Client: The target is a phosphoribosyltransferase domain-containing protein from Katanobacteria: MGYSSHGCNSKTYLDQLYSVCWYRDAVVSLVGALKYNRPVRKVLEVFEMFIEGSVISEIGYDWEQVVYIPIPLHVRKHRERGFNQSELLATILSKHLGGTVCTDMVVRKINTKSQASLPKGLRKDNMKGAFEWTEKYIPQKTSHIVLVDDVYTSGSTLNECARIIKEAGVKTVSAFTFARG

The starting minibinder is: MKSYFEELGERIAKALREIFKELGENVELKSVYIYAEIDGKIEGVIKFTFYYNPGDDEMKVKEIYDIIRKEKQ

Co-folded model of the target and the binder:
Amino acid sequence: MGYSSHGCNSKTYLDQLYSVCWYRDAVVSLVGALKYNRPVRKVLEVFEMFIEGSVISEIGYDWEQVVYIPIPLHVRKHRERGFNQSELLATILSKHLGGTVCTDMVVRKINTKSQASLPKGLRKDNMKGAFEWTEKYIPQKTSHIVLVDDVYTSGSTLNECARIIKEAGVKTVSAFTFARG
Amino acid sequence: MKSYFEELGERIAKALREIFKELGENVELKSVYIYAEIDGKIEGVIKFTFYYNPGDDEMKVKEIYDIIRKEKQ
């Protein structure tokens, strides 16, 4: 069941994880630059150069059939930045590898009441219910979905999105992150 | 004559310096690694190394790369 790292061995819904660099040193600052809405174009050019220098295009044989789903940014953060960095990254992947970007298949739910009623420690563990399938696009069960985000750390967000998509009937869900921690 | 990866490394170094200068950040740019990870296996690691010559007005880029493909070049 899904892509597994040795440190994360319970209920994993991701089938594969792709990344092109380690989240350290200058890469931390590079990824962080997107949070300040400047200089977005130059940062995206560097992302493209990293993807160009990697061998990822040589390994993923069916990229042309992939549907990229950028991890939805929280509505509050989207307003502050004016863009979703995962959406921009997915566009770069589609340009380089082929495939289609879909931005309206999964959305973040707004559920502040149930979070407020939980003890503080339980709030960090409760990614369940943070996302929902919009049913606006029904992919084939044989579709290969690639979730896209900028950094992989614990994988909680990616795993919850993957769960929702698999419960909607999709067999294969992988992820791409630019960097891995 | 520069190789493909030497040209790539120079483009990356230039872009990173421009980004960090525009942000006003003092990020030490020593090296960058590019790879692909699939199924927990790392493929095609490339390392670019940068240096600064204190006697010059600009940081120079020196590229060192290790390519691990099939499982060594």

Consultant: All structures and binding effects here are computed by a model, not measured.

Client: What does L8F+G40V do in the first trial?

Consultant: Binder Leu8 rests against target Met49, and loop residue Gly40 grazes target Tyr3. The modelled interaction gets much weaker, with no reliable pose. Phenylalanine may crowd the interface, or the loop may need glycine's flexibility.

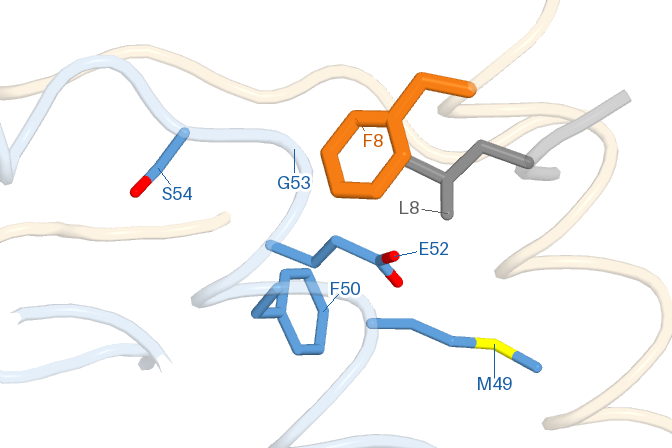
L8F near target Met49 and Phe50, with the old side chain gray, the new one orange and target residues blue. Here and below, any dashes link polar atoms that lie close in one sampled model; a bond that most other predictions lack is treated as absent in the text.

Client: And I19Y+Y35L+E43Y?

Consultant: The binder's helical Ile19 contacts target Pro39, Lys42 and Val43. On its first strand, Tyr35 lies along target Val20, Cys21 and Trp22, while Glu43 on the second skims target Val55. Modelled binding weakens sharply, and no placement is convincing. Tyrosine could be too large for position 19, though any of these mutations might be responsible.

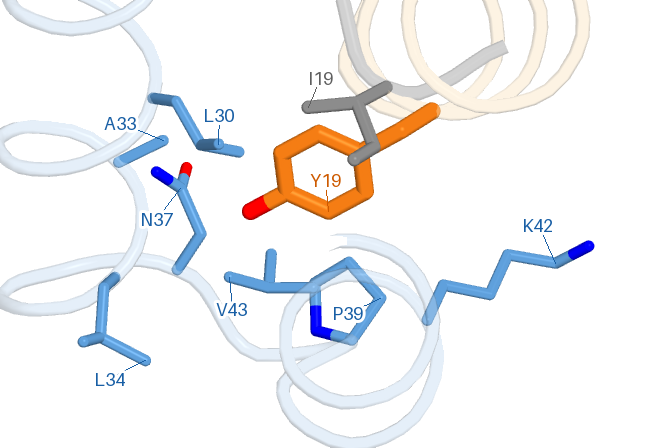
I19Y beside target Pro39, Lys42 and Val43.

Client: How about E37N+I38V?

Consultant: Binder Glu37 forms a salt bridge with target Arg180 and a backbone hydrogen bond with Ser19; binder Ile38 touches target Tyr18 and Ile59. The modelled interaction gets weaker. The binder shifts, and neither new residue holds a steady contact. Losing the charge pair plausibly loosens this end of the strand.

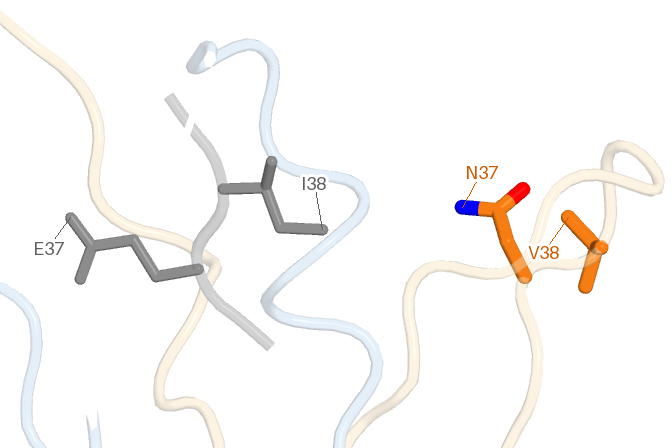
E37N+I38V, with the old binder overlaid on the new pose and no target residue close enough to draw.

Client: What happens with L23F+V32A?

Consultant: Binder Leu23, late in the helix, meets target Ala33 and Pro39, and strand residue Val32 meets target Phe50. Predicted strength stays about level. Phe23 moves to target Arg38, Ala32 still reaches Phe50, and binder Leu29 gains a backbone bond to target Ala26. Such gains may offset packing lost along the helix.

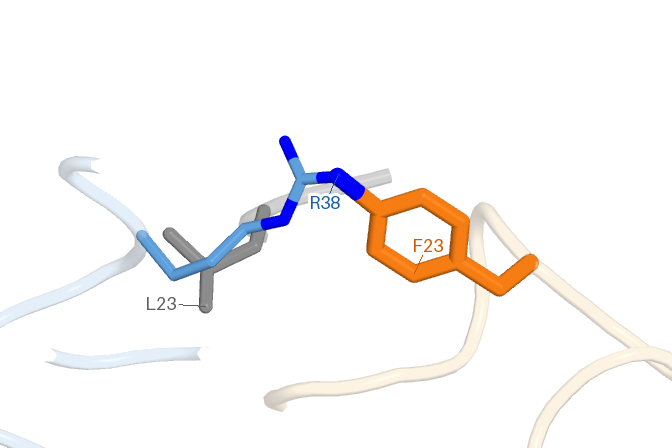
L23F by target Arg38, with the old binder overlaid on the new pose.

Client: What about I19H+Y33F+Y35F+E43M?

Consultant: Binder Ile19 sits against target Pro39, Lys42 and Val43. Binder Tyr33 and Tyr35 both touch target Trp22, Tyr35 also hydrogen-bonds to target Cys21's backbone, and Glu43 brushes target Val55. The result is a weaker modelled interaction. Both phenylalanines keep Trp22, although the Cys21 bond goes, and Met43 stays marginal. His19 trades its predecessor's partners for target Leu30, perhaps because a polar ring suits that site poorly.

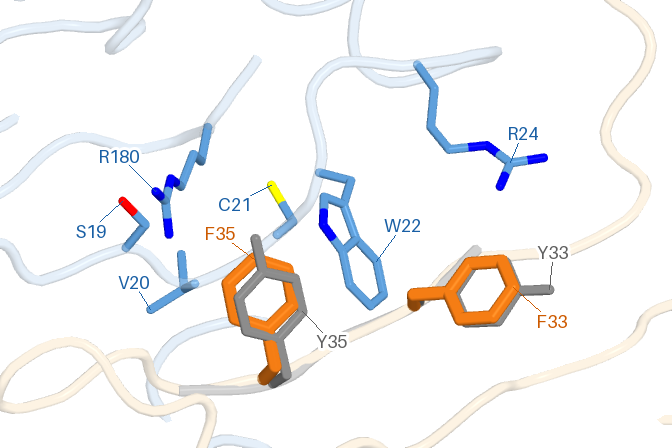
Y33F+Y35F along target Val20, Cys21 and Trp22.

Client: And K30Y+N53D?

Consultant: Binder Lys30 and Asn53, on the first and second strands, have no lasting target contacts. The modelled interaction gets stronger, and this becomes the reference, the design that further mutations build on. Tyr30 lies against target Ala26, probably extending the packed surface. Asp53 stays clear of the target, but an indirect contribution remains possible.

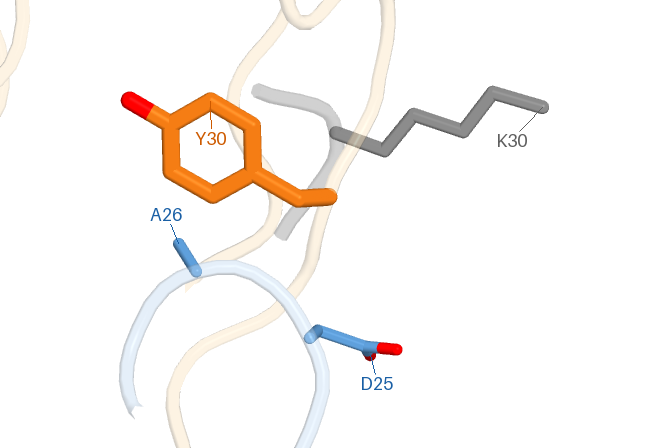
K30Y near target Asp25 and Ala26.

Client: How does I12W+L16I+L23I fare?

Consultant: All lie on the binder's helix: Ile12 against target Met49 and Phe50, Leu16 against Leu30, and Leu23 against Ala33. Modelled binding is far weaker, without a dependable pose. Tryptophan may overfill its site, and isoleucine, which branches near the backbone, generally suits helices less well than leucine.

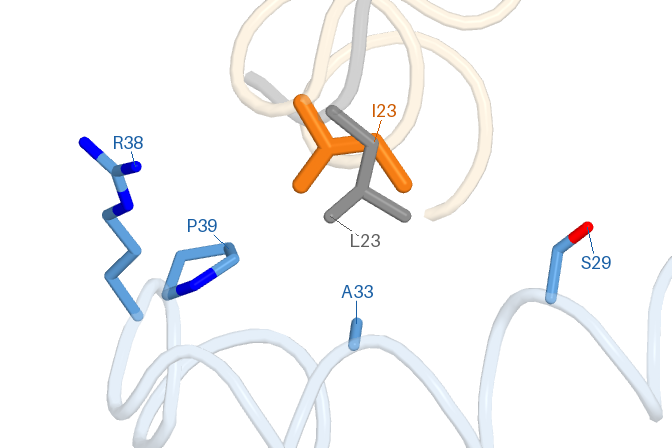
L23I near target Ser29, Ala33 and Pro39.

Client: What comes of S31K+Y35I+D39N+G44R?

Consultant: Binder Ser31, Asp39 and Gly44 only graze target Asp25, Gln16 and Val55, respectively. Binder Tyr35 covers target Val20 through Trp22 and hydrogen-bonds to Ser19, Val20 and Cys21. The modelled interaction strengthens, so all four enter the reference.

Lys31 settles against the oppositely charged Asp25, Asn39's backbone bonds to Gln16, and Arg44 still only skims Val55. Ile35 keeps the Val20 backbone bond and packs from Ser19 to Trp22 and against target Arg180. Binder Tyr33 gains a backbone bond to Trp22. Isoleucine favors strands, so better strand pairing is a plausible reason, though no mutation is isolated.

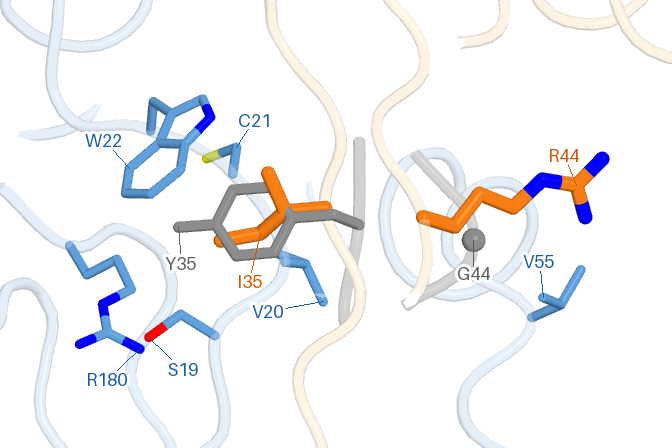
Y35I+G44R with target Ser19 through Trp22, Val55 and Arg180.

Client: And A15K+I38V+V45E?

Consultant: Binder Ala15, in mid-helix, hardly reaches target Val46 and Met49. Binder Ile38 touches target Ile59, and second-strand Val45 brushes target Trp22. This trial strengthens the modelled interaction and becomes the reference.

Lys15 stretches across target Lys42, Val46 and Met49 and forms a salt bridge with target Glu45. The binder's own Glu45 hydrogen-bonds to Trp22, and Val38 contacts target Tyr18 and Ile59. Longer side chains at 15 and 45 probably help by reaching polar partners. Since valine works here, E37N looks the likelier problem in the earlier E37N+I38V trial.

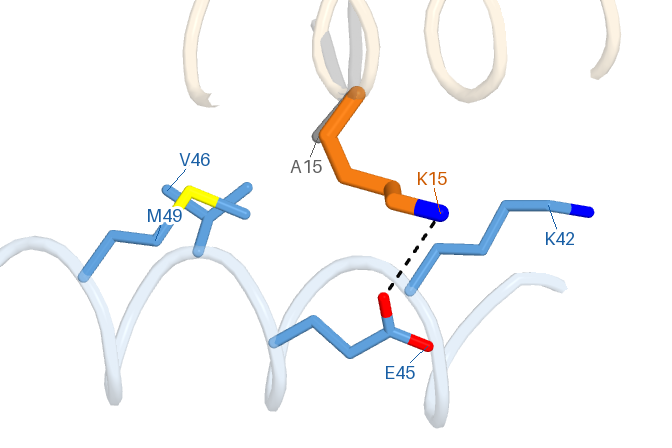
A15K facing target Lys42, Glu45, Val46 and Met49.

Client: What does L8Y+K31N+Y33W do?

Consultant: Binder Leu8 touches target Met49, Lys31 contacts target Asp25 and Ala26's backbone, and Tyr33 lies on target Trp22 and Arg24. The modelled interaction is essentially unchanged, and the reference stays. Tyr8 hydrogen-bonds to Met49's backbone, Asn31 bonds to Asp25, and Trp33 preserves the old contacts. These look like even exchanges. A ring evidently fits at 8, which shifts suspicion toward G40V in the first trial.

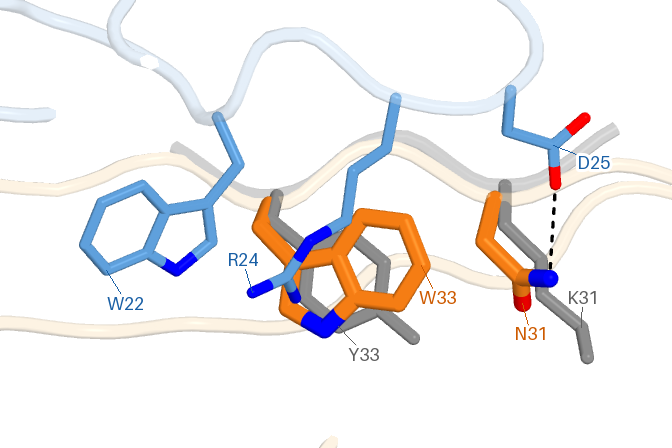
K31N+Y33W beside target Trp22, Arg24 and Asp25.

Client: How about F20L+Y33F+I35E+E37A?

Consultant: The binder's helical Phe20 contacts target Ala26 and Ser29. Binder Tyr33 meets target Trp22 and Arg24, Ile35 spans target Ser19 through Trp22, and Glu37 pairs with target Arg180. Predicted strength falls steeply. Phe33 keeps its contacts, but Leu20 and Ala37 scarcely reach the target. Glu35 takes over the Arg180 salt bridge while packing only against Trp22, so the relocated charge apparently cannot make up for lost packing.

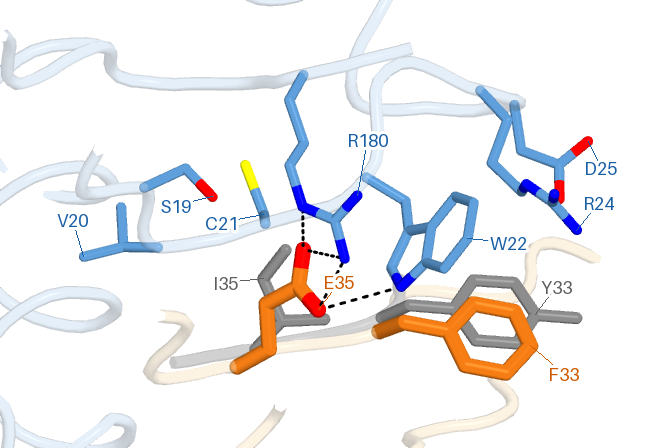
Y33F+I35E near target Val20, Trp22, Arg24 and Arg180.

Client: And I35Y+E37K+V38I+R44G?

Consultant: Binder Ile35 pairs with the target backbone at Val20, Glu37 with target Arg180, and Val38 touches target Tyr18 and Ile59. Binder Arg44 now lies on target Ser54 and Val55, bonding to Ser54's backbone. The modelled interaction gets much weaker. The binder adopts another pose, with none of these positions in steady contact. Three mutations restore starting residues, so repulsion between Lys37 and Arg180 is the leading suspect.

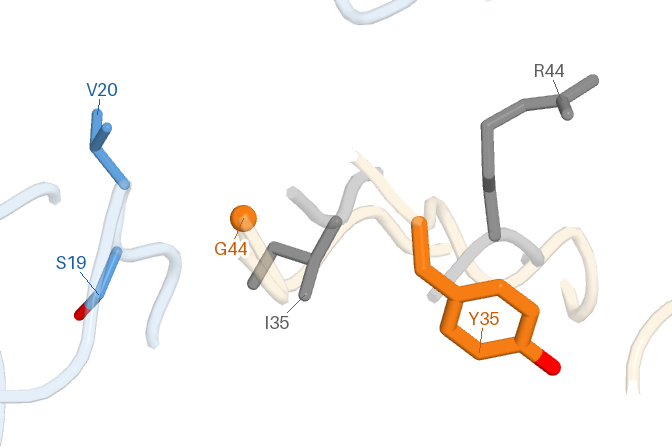
I35Y+R44G with target Ser19 and Val20, the old binder overlaid on the new pose.

Client: What about K31N+R44E?

Consultant: Binder Lys31 holds target Asp25 and Ala26, and Arg44 contacts target Ser54 and Val55. Modelled binding weakens. Asn31 hardly touches the target this time, while Glu44 bonds to Val55's backbone and loses Ser54. Asparagine was tolerated in another combination, so the charge reversal at 44 may matter more.

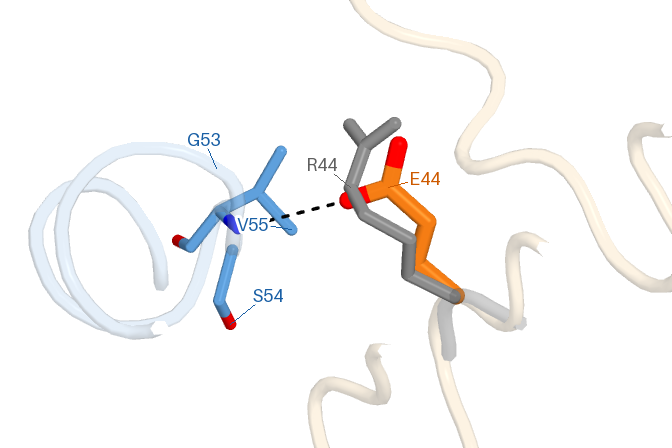
R44E near target Gly53, Ser54 and Val55.

Client: How does L8I+I35Y turn out?

Consultant: Binder Leu8 rests on target Met49, and Ile35 runs along target Ser19 through Trp22. A far weaker modelled interaction results. Ile8 leaves Met49 for target Glu52 and Gly53. Tyr35 keeps the backbone bond to target Val20, but binder Phe20 and Lys31 lose packing elsewhere. Isoleucine may seat the helix differently, or tyrosine may no longer suit the remodelled strand.

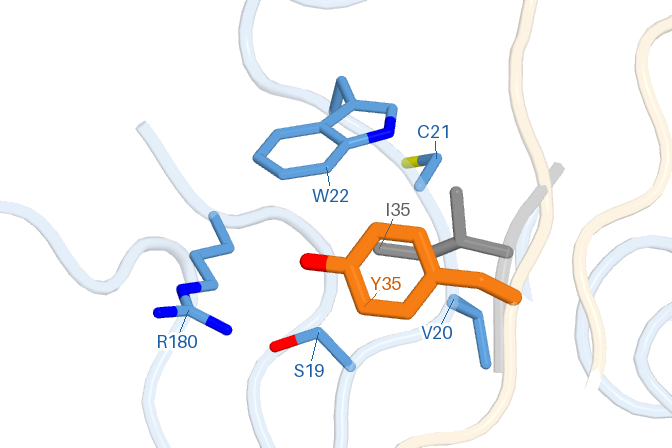
I35Y beside target Ser19 through Trp22 and Arg180.

Client: And R11M+F20L+K31H+I34F?

Consultant: Binder Arg11 touches target Met49 and forms a salt bridge with Glu52. Binder Phe20 and Lys31 both meet target Ala26, and strand residue Ile34 nestles against target Phe50, Gly53 and Ser54. The modelled interaction weakens greatly. The binder moves: Met11 lacks the salt bridge, Leu20 and His31 largely disengage, and Phe34 reaches target Ile59 and Phe176. The larger ring may force that displacement.

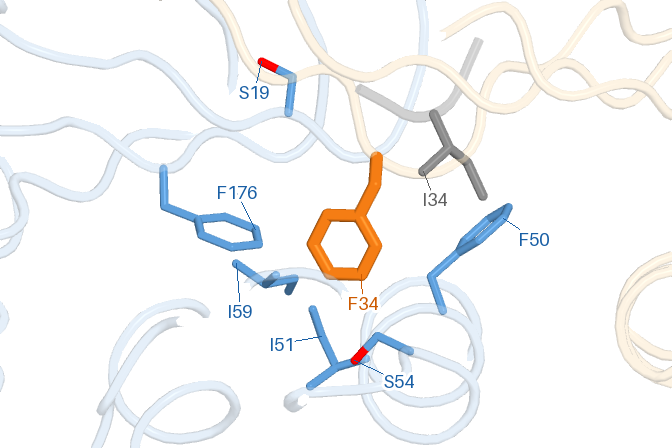
I34F among target Phe50, Ser54, Ile59 and Phe176, with the old binder overlaid on the new pose.

Client: What happens with F5Q+E18D+E37D?

Consultant: On the binder's helix, Phe5 grazes target Gly53 and Glu18 touches target Lys42; strand residue Glu37 pairs with target Arg180. Modelled binding becomes much weaker. Gln5 has no steady contact and Asp18 scarcely reaches Lys42. Yet Asp37 retains the salt bridge and gains a backbone bond to target Ser19, so the contacts do not explain so large a drop.

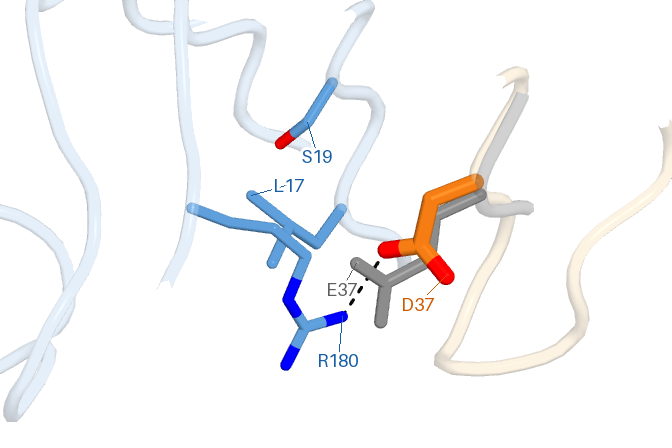
E37D near target Leu17, Ser19 and Arg180.

Client: How about I12H+K31S+Y33S+E45D?

Consultant: Binder Ile12 contacts target Met49 and Phe50, and Lys31 target Asp25 and Ala26. Binder Tyr33 and Glu45 both pack against and hydrogen-bond to target Trp22. The modelled interaction is greatly weakened. His12 keeps its neighbors but puts polarity on a hydrophobic patch. Ser31 disengages, Ser33 loses its backbone bond and target Arg24, and Asp45 only brushes Trp22. The shorter side chains probably lack the reach.

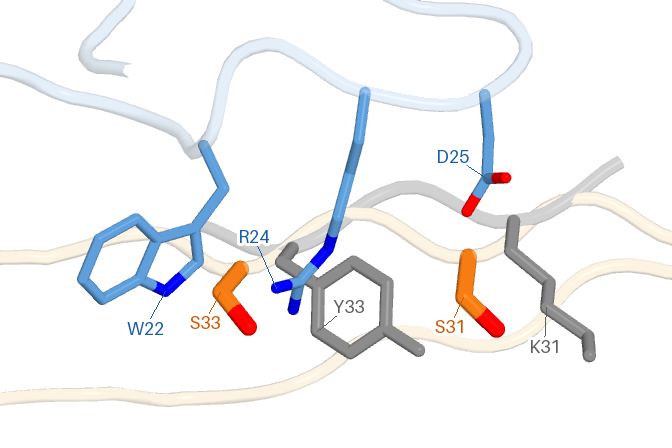
K31S+Y33S near target Trp22, Arg24 and Asp25.

Client: Which design is best overall?

Consultant: The reference carrying K30Y+N53D, S31K+Y35I+D39N+G44R and A15K+I38V+V45E. Its modelled interaction is far stronger than the starting design's, and its interface is predicted with confidence.

Its sequence is: MKSYFEELGERIAKKLREIFKELGENVELYKVYIIAEVNGKIEREIKFTFYYDPGDDEMKVKEIYDIIRKEKQ

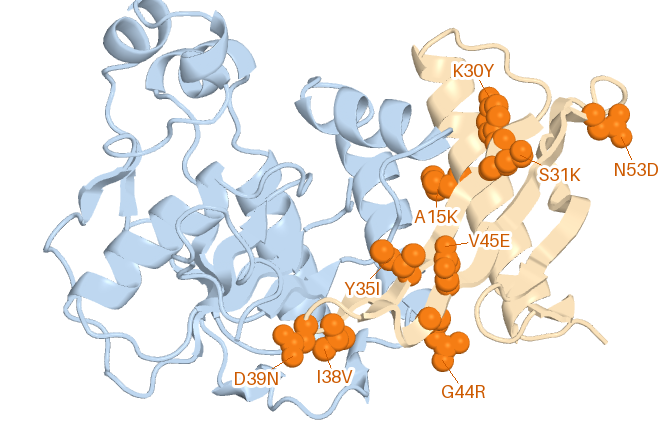
The final complex, with the target pale blue, the binder pale orange and side chains that differ from the start as orange spheres.

Client: What does this target want from a binder?

Consultant: The predictions favor a helix and a strand working together, though grouped mutations leave individual roles inferred. Binder Leu8, Ile12, Leu16, Ile19, Phe20 and Leu23 give the helix a hydrophobic face, covering the target from Met49 and Phe50 to Ala26. Long charged side chains flank it: binder Arg11, Lys15 and Glu22 pair with target Glu52, Glu45 and Lys42.

The strand makes backbone bonds to target Val20, Trp22 and Ala26. Here the predictions favor aromatics at binder positions 30 and 33, lysine at 31, compact branched hydrophobics at 34, 35 and 38, and glutamate at 37 facing target Arg180. On the second strand, binder Arg44 and Glu45 reach target Ser54 and Trp22.

Binder positions 8, 23, 32 and 33 tolerate some variation. The predictions argue against combinations that put bulky or polar rings at 12 or 19, enlarge 34, shrink Phe20, shorten the side chains around target Trp22, or remove or reverse the negative charge at 37.